# Fitting a minibinder to the helices of hemerythrin

The surface this binder covers on hemerythrin, a protein from Gammaproteobacteria, is made mostly of two helices and a short adjoining loop. Aromatic and aliphatic side chains fill its middle, with charged and polar ones around the edges.

Target: MSALTWPLPPGTNAEEAQMAQNAPTPREPHPPRLLRHEDLPRVALAEMNAVHEDEIDMLNELLVLLPQTGTYAEARHALDHRLQALLEHLRTHFSSEEELMRRYGFPVYPIHKGEHDRVRAELEQIIADWQTDGDLSALRHYLYEVFPAWMFQHIASMDRVTALFLAEATQSRG

Starting binder, 75 residues: DEDDDEDDEDDAERLLRKIFKKSLRDFDKDEIRRRLEREREEMENSGGNNPQTKRIIEFLEEALEVLEEDDDDDD

All structures and binding changes here are a computer model's predictions, not observations. Each step makes a few swaps in the baseline, the best design so far. Residues numbered above 100 always belong to the target, and the rest to the binder.

## The edge of helix 1

Step 1 makes K22R and D26Q in the binder's first helix, where neither Lys22 nor Asp26 steadily touches the target. With these swaps, predicted affinity falls sharply. The model finds no reliable placement for the binder, a result the old contacts don't explain.

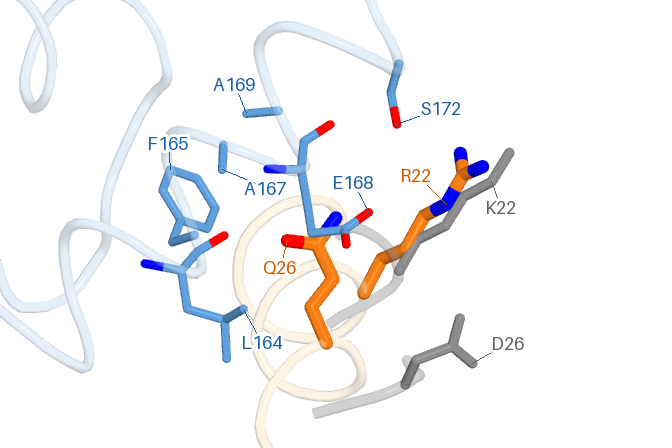
K22R and D26Q overlaid on the earlier pose near Phe165 and Glu168, with old side chains gray, new ones orange and target residues blue. These views use one predicted model apiece and draw its polar contacts as dashes; the discussion ignores those that don't recur across predictions.

## Around Trp150 and Gln153

Step 2 tries Q52Y, T53V and I56T in helix 3. Gln52 hydrogen-bonds to the target's Trp150 backbone and rests against Trp150 and Gln153. Thr53 hydrogen-bonds to Gln153, and Ile56 lies against Gln153 and Ser157. Per the model, binding moves far below the baseline. No dependable pose emerges, perhaps because both hydrogen-bonding groups and some nonpolar bulk change at once.

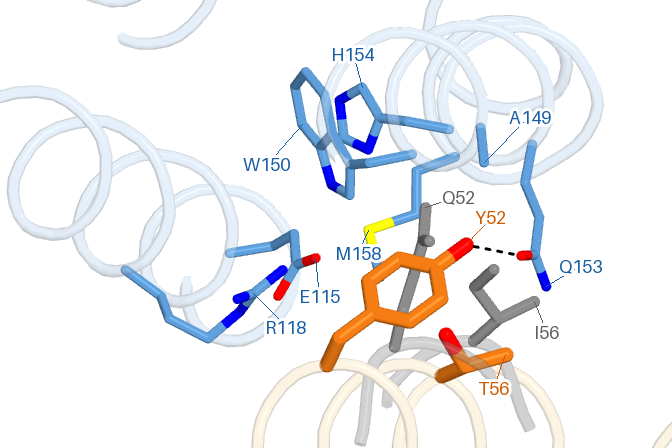
Q52Y and I56T beside the target's Trp150, Gln153 and Met158.

Step 3 combines Q52R, R55V and E58K. Gln52 holds Trp150, Arg55 sits near the like-charged Arg118, and Glu58 grazes Ile111. The model flags a possible large affinity loss. It cannot place the binder with confidence, so any relief from removing Arg55's charge seems insufficient.

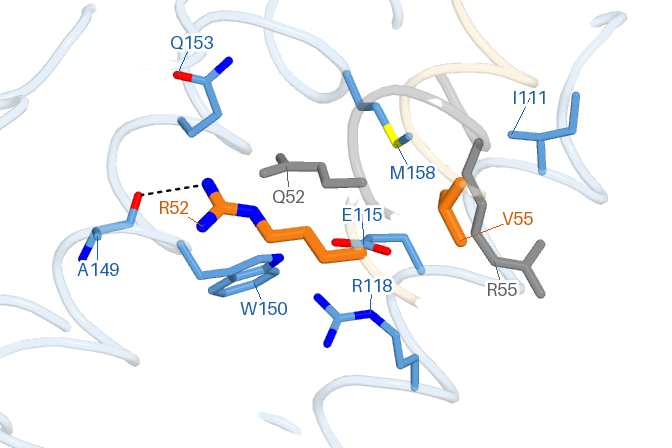
Q52R and R55V near the target's Glu115, Arg118 and Trp150.

Step 4 brings N49V, Q52I and F59I. Asn49 has no lasting contact, Gln52 bonds to Trp150, and Phe59 nestles among Phe106, Val108, Ile111, His112, Met158 and Val161. Put these in, and expected affinity drops steeply. The pose is again uncertain. Isoleucine cannot make Gln52's side-chain hydrogen bond, which is one possible cause.

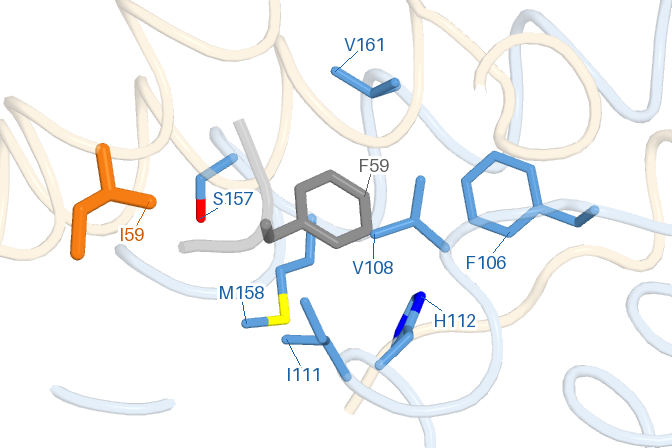
F59I overlaid on the earlier pose among the target's Phe106, Val108, Ile111 and Met158.

Step 5 makes R35S and E39A in helix 2, where Arg35 leans on Ala156 and Glu39 hydrogen-bonds to Gln153. Modelled binding moves a long way down. No settled pose remains, plausibly because the short replacements cannot reach the target.

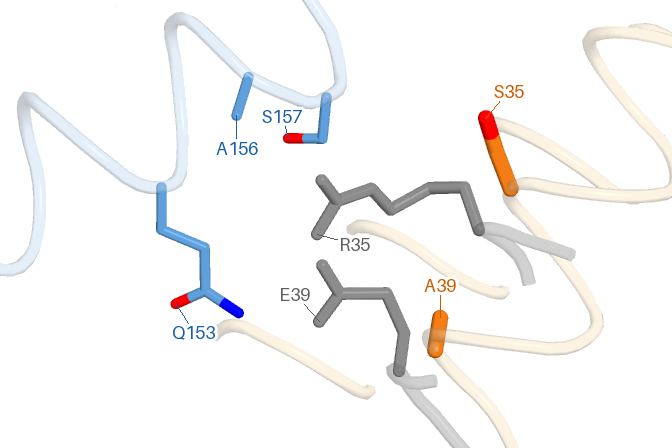
R35S and E39A facing the target's Gln153, Ala156 and Ser157.

## The two flanks, Arg118 and Glu168

Step 6 pairs R55E with A63K. Arg55 lies near Arg118, and Ala63 just brushes Val108. The prediction flags a possible major loss of affinity. There is no trustworthy pose to inspect, but glutamate may be repelled by the nearby Glu115, and lysine brings charge to a greasy patch.

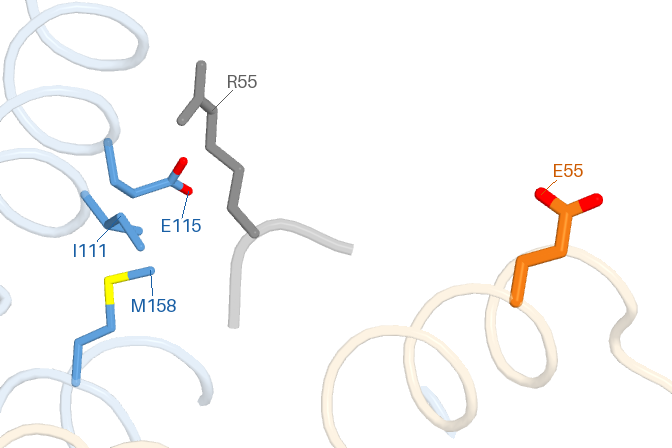
R55E overlaid on the earlier pose near the target's Ile111, Glu115 and Met158.

Step 7 tries I19R, K22R and A63L. Ile19 and Lys22 make no steady contact, and Ala63 only skims Val108. With this trio, predicted affinity rises, and the design becomes the baseline. Both arginines meet Glu168, Arg22 through a salt bridge, while Leu63 reaches Val161. The binder shifts, bringing Phe27 onto Arg160 and Val161 and losing Thr53's bond to Gln153. Charge pairing and added nonpolar contact probably help, though K22R also appeared in step 1 and cannot take the credit alone.

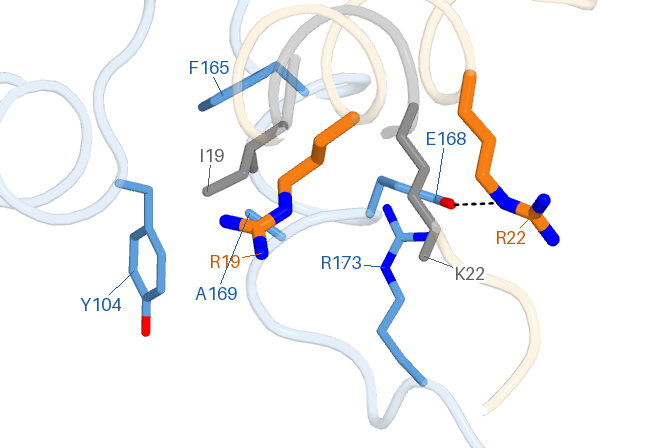
I19R and K22R near the target's Phe165, Glu168 and Ala169.

Step 8 makes L24F and E39R. Leu24 lightly touches Val161 and Leu164, and Glu39 bonds to Gln153. In the model, binding slides far below the baseline. The placement becomes unreliable. As in step 5, losing Glu39 may matter, although the bulkier phenylalanine could also interfere.

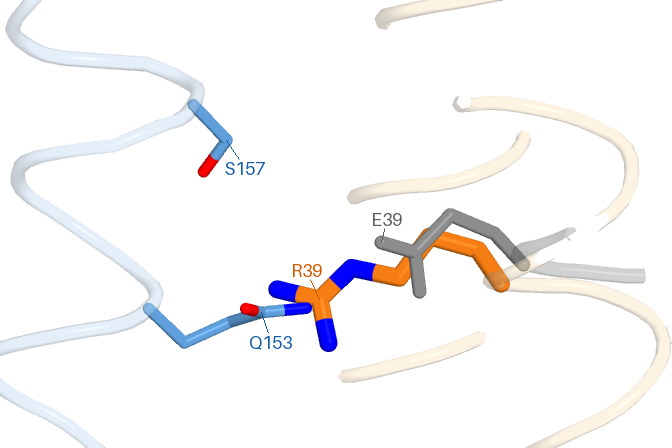
E39R overlaid on the earlier pose beside the target's Gln153 and Ser157.

Step 9 introduces P51Y and R55I. Pro51 now rests on Arg118, while Arg55 lies along Gly114 and Glu115 and hydrogen-bonds to the Gly114 backbone. The computed verdict is a possible large affinity loss. Tyr51 bonds to Glu115, and Ile55 contacts Ile111, Glu115 and Met158. However, the Gly114 bond, Glu39's bond to Gln153 and some Phe27 packing disappear, which may outweigh those additions.

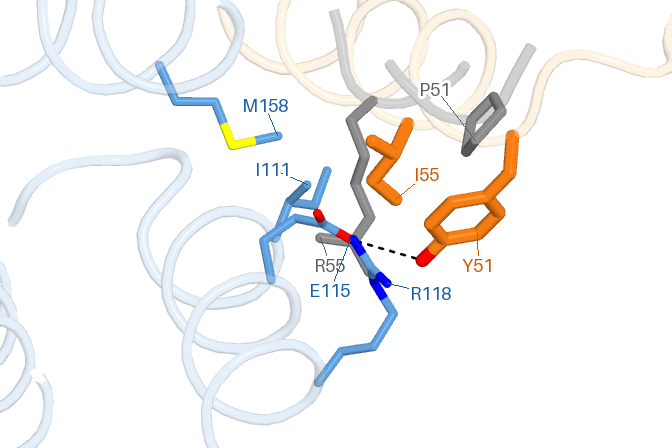
P51Y and R55I by the target's Ile111, Glu115 and Arg118, with the old binder overlaid on the new pose.

## From Phe165 along helix 3

Step 10 makes F20R and L60Y. Phe20 sits against Phe106, Pro107 and Phe165, while Leu60 has no regular partner. When these go in, modelled affinity rises, and both are carried forward. Arg20 keeps only Phe165, and Tyr60 grazes Ala156, Ser157 and Val161. Leu24 and Phe27 now also press on Phe165, so the gain may come from neighbors settling around that ring, even as Asp26 nears the like-charged Glu168.

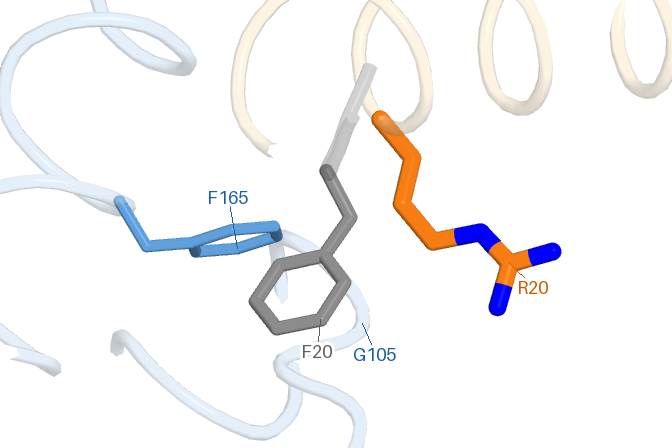
F20R beside the target's Gly105 and Phe165, with the old binder overlaid on the new pose.

Step 11 tries P51F and E62R. Pro51 touches Arg118, and Glu62 lies against Val108 and Ile111. Predicted binding moves neither clearly up nor down, so the baseline stays. Phe51 has no steady contact, and Arg62 keeps both partners. Position 62 may work through its carbon chain more than its charge.

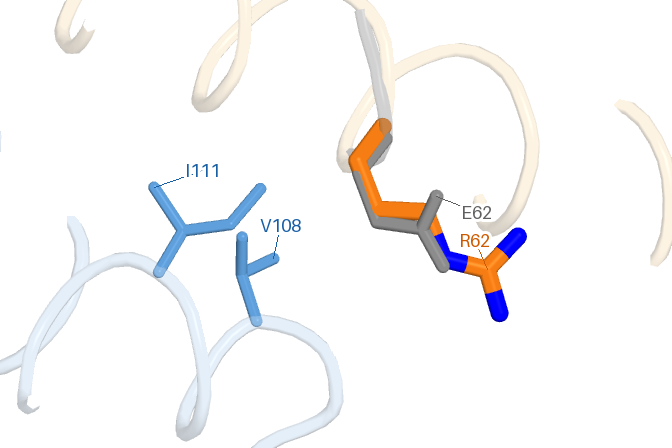
E62R against the target's Val108 and Ile111.

Step 12 combines Q52R and R55E. Gln52 still bonds to the Trp150 backbone, and Arg55, close to Arg118, now forms a salt bridge with Glu115. The model flags a possible affinity loss. Arg52 trades the backbone bond for one to Gln153, and Glu55 puts negative charge beside Glu115. Turning that attraction into repulsion is a likely contributor.

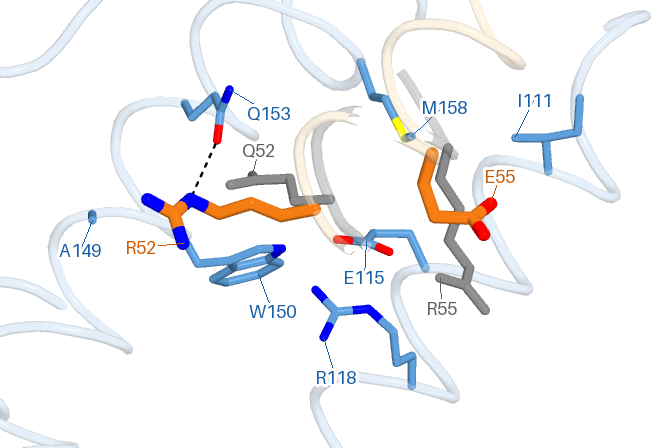
Q52R and R55E near the target's Glu115, Arg118, Trp150 and Gln153.

## The hydrophobic middle and its borders

Step 13 makes L24A, F27E and F59M. Leu24 touches Phe165, Phe27 covers Val161, Leu164 and Phe165, and Phe59 sits in the patch around Ile111 and Met158. With these in place, expected affinity falls. The binder shifts, and Ala24 and Glu27 lose steady contact, while Met59 keeps all of Phe59's partners. That points toward the lost hydrophobic cover at 24 and 27.

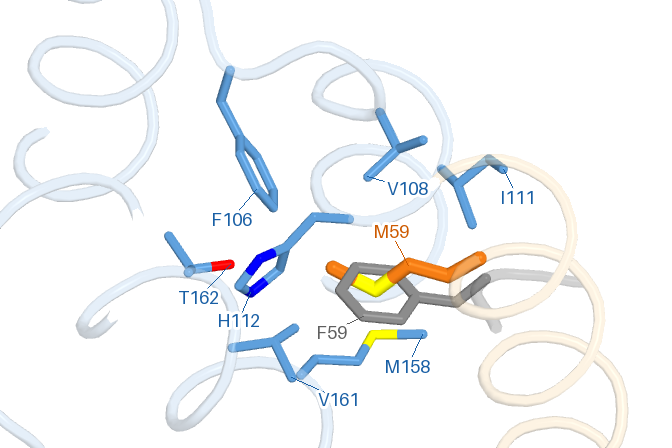
F59M among the target's Phe106, Ile111, His112, Met158 and Val161.

Step 14 brings R19N, R20F and Q52F. Arg19 has no steady contact in this baseline, Arg20 touches Phe165, and Gln52 bonds to Trp150. Per the model, binding moves sharply downward. Asn19 grazes Glu168, and Phe52 keeps its packing but loses the hydrogen bond. Phe20 still meets Phe165, but Leu24 and Phe27 no longer do, reversing their gains from step 10. Both losses could contribute.

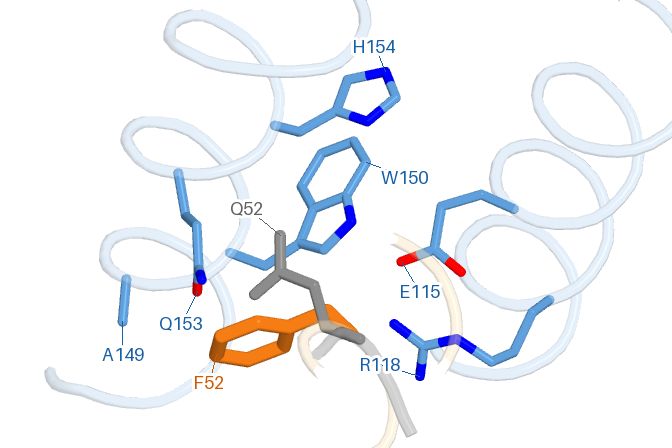
Q52F beside the target's Trp150, Gln153 and His154.

Step 15 makes S23A and F59A. Ser23 touches Phe165 and hydrogen-bonds to the backbone of Phe165 and Ala169. Phe59 contacts Phe106, Val108, Ile111, Met158 and Val161. The model flags a possible affinity gain, and this becomes the baseline. Ala23 fits against Phe165, Glu168 and Ala169, while Ala59 barely reaches the target. Arg20 gains a hydrogen bond to the Gly105 backbone, and Arg19 meets Ala169. Smaller side chains may let helix 1 seat better, but neither swap is tested alone.

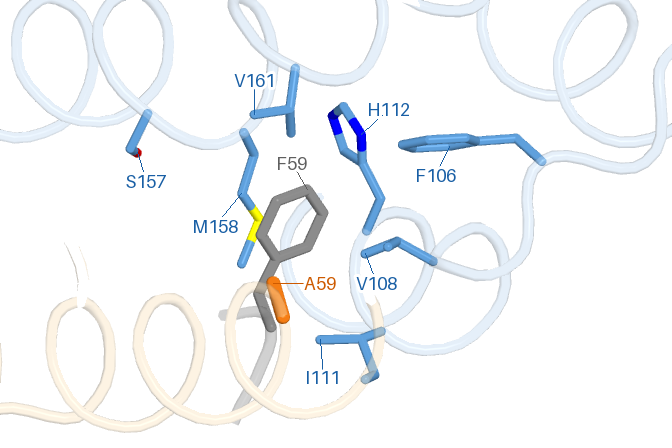
F59A facing the target's Val108, Ile111 and Met158.

Step 16 tries R35M and E62V. Arg35 lies against the like-charged Arg160, and Glu62 touches Ile111. Put these in, and predicted affinity holds, leaving the baseline unchanged. Met35 keeps the Arg160 contact without the repulsion, and Val62 touches Pro107 and Ile111, while Leu63 loses Val108. The changes may offset one another, or simply matter little.

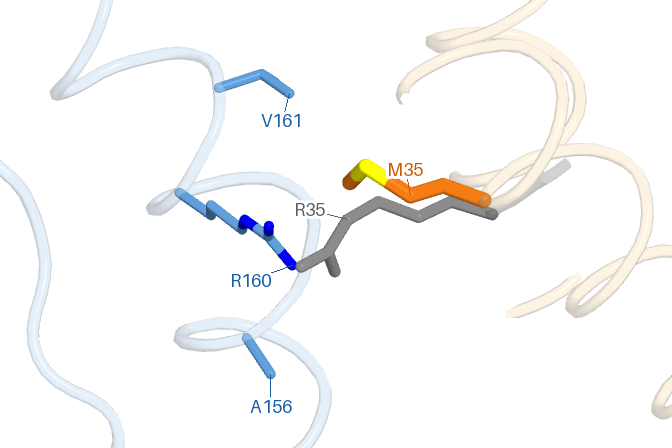
R35M near the target's Ala156, Arg160 and Val161.

## The whole interface

The best design is the one from step 15, carrying I19R, F20R, K22R, S23A, F59A, L60Y and A63L. It is predicted to bind far better than the start, with a confidently modelled interface.

Final binder: DEDDDEDDEDDAERLLRKRRKRALRDFDKDEIRRRLEREREEMENSGGNNPQTKRIIEAYEELLEVLEEDDDDDD

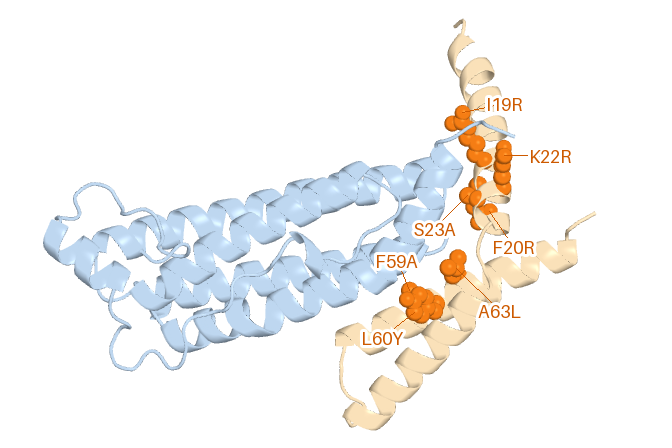
The final complex, with the target pale blue, the binder pale orange and side chains that differ from the start as orange spheres.

Since every step changes several residues, the lessons for single positions are inferences. The predictions favor hydrophobic cover over the target's Val108, Val161, Leu164 and Phe165, supplied by the binder's Leu24, Phe27 and Leu63. Alanines at 23 and 59 do well together, so filling the middle with a large ring appears unnecessary.

Around the edges, they favor long, polar side chains: Arg20 reaching the Gly105 backbone, Arg22 pairing with Glu168, Glu31 pairing with Arg160, Glu39 bonding to Gln153, Gln52 bonding to the Trp150 backbone, and Arg55 lying along Gly114 and Glu115. Position 62 appears tolerant.

The predictions argue against stripping the hydrophobic side chains from 24 and 27, or putting an acid at 55 beside Glu115. They also discourage replacing Glu39, Gln52 or Arg55, since every variant that does so is predicted to bind worse.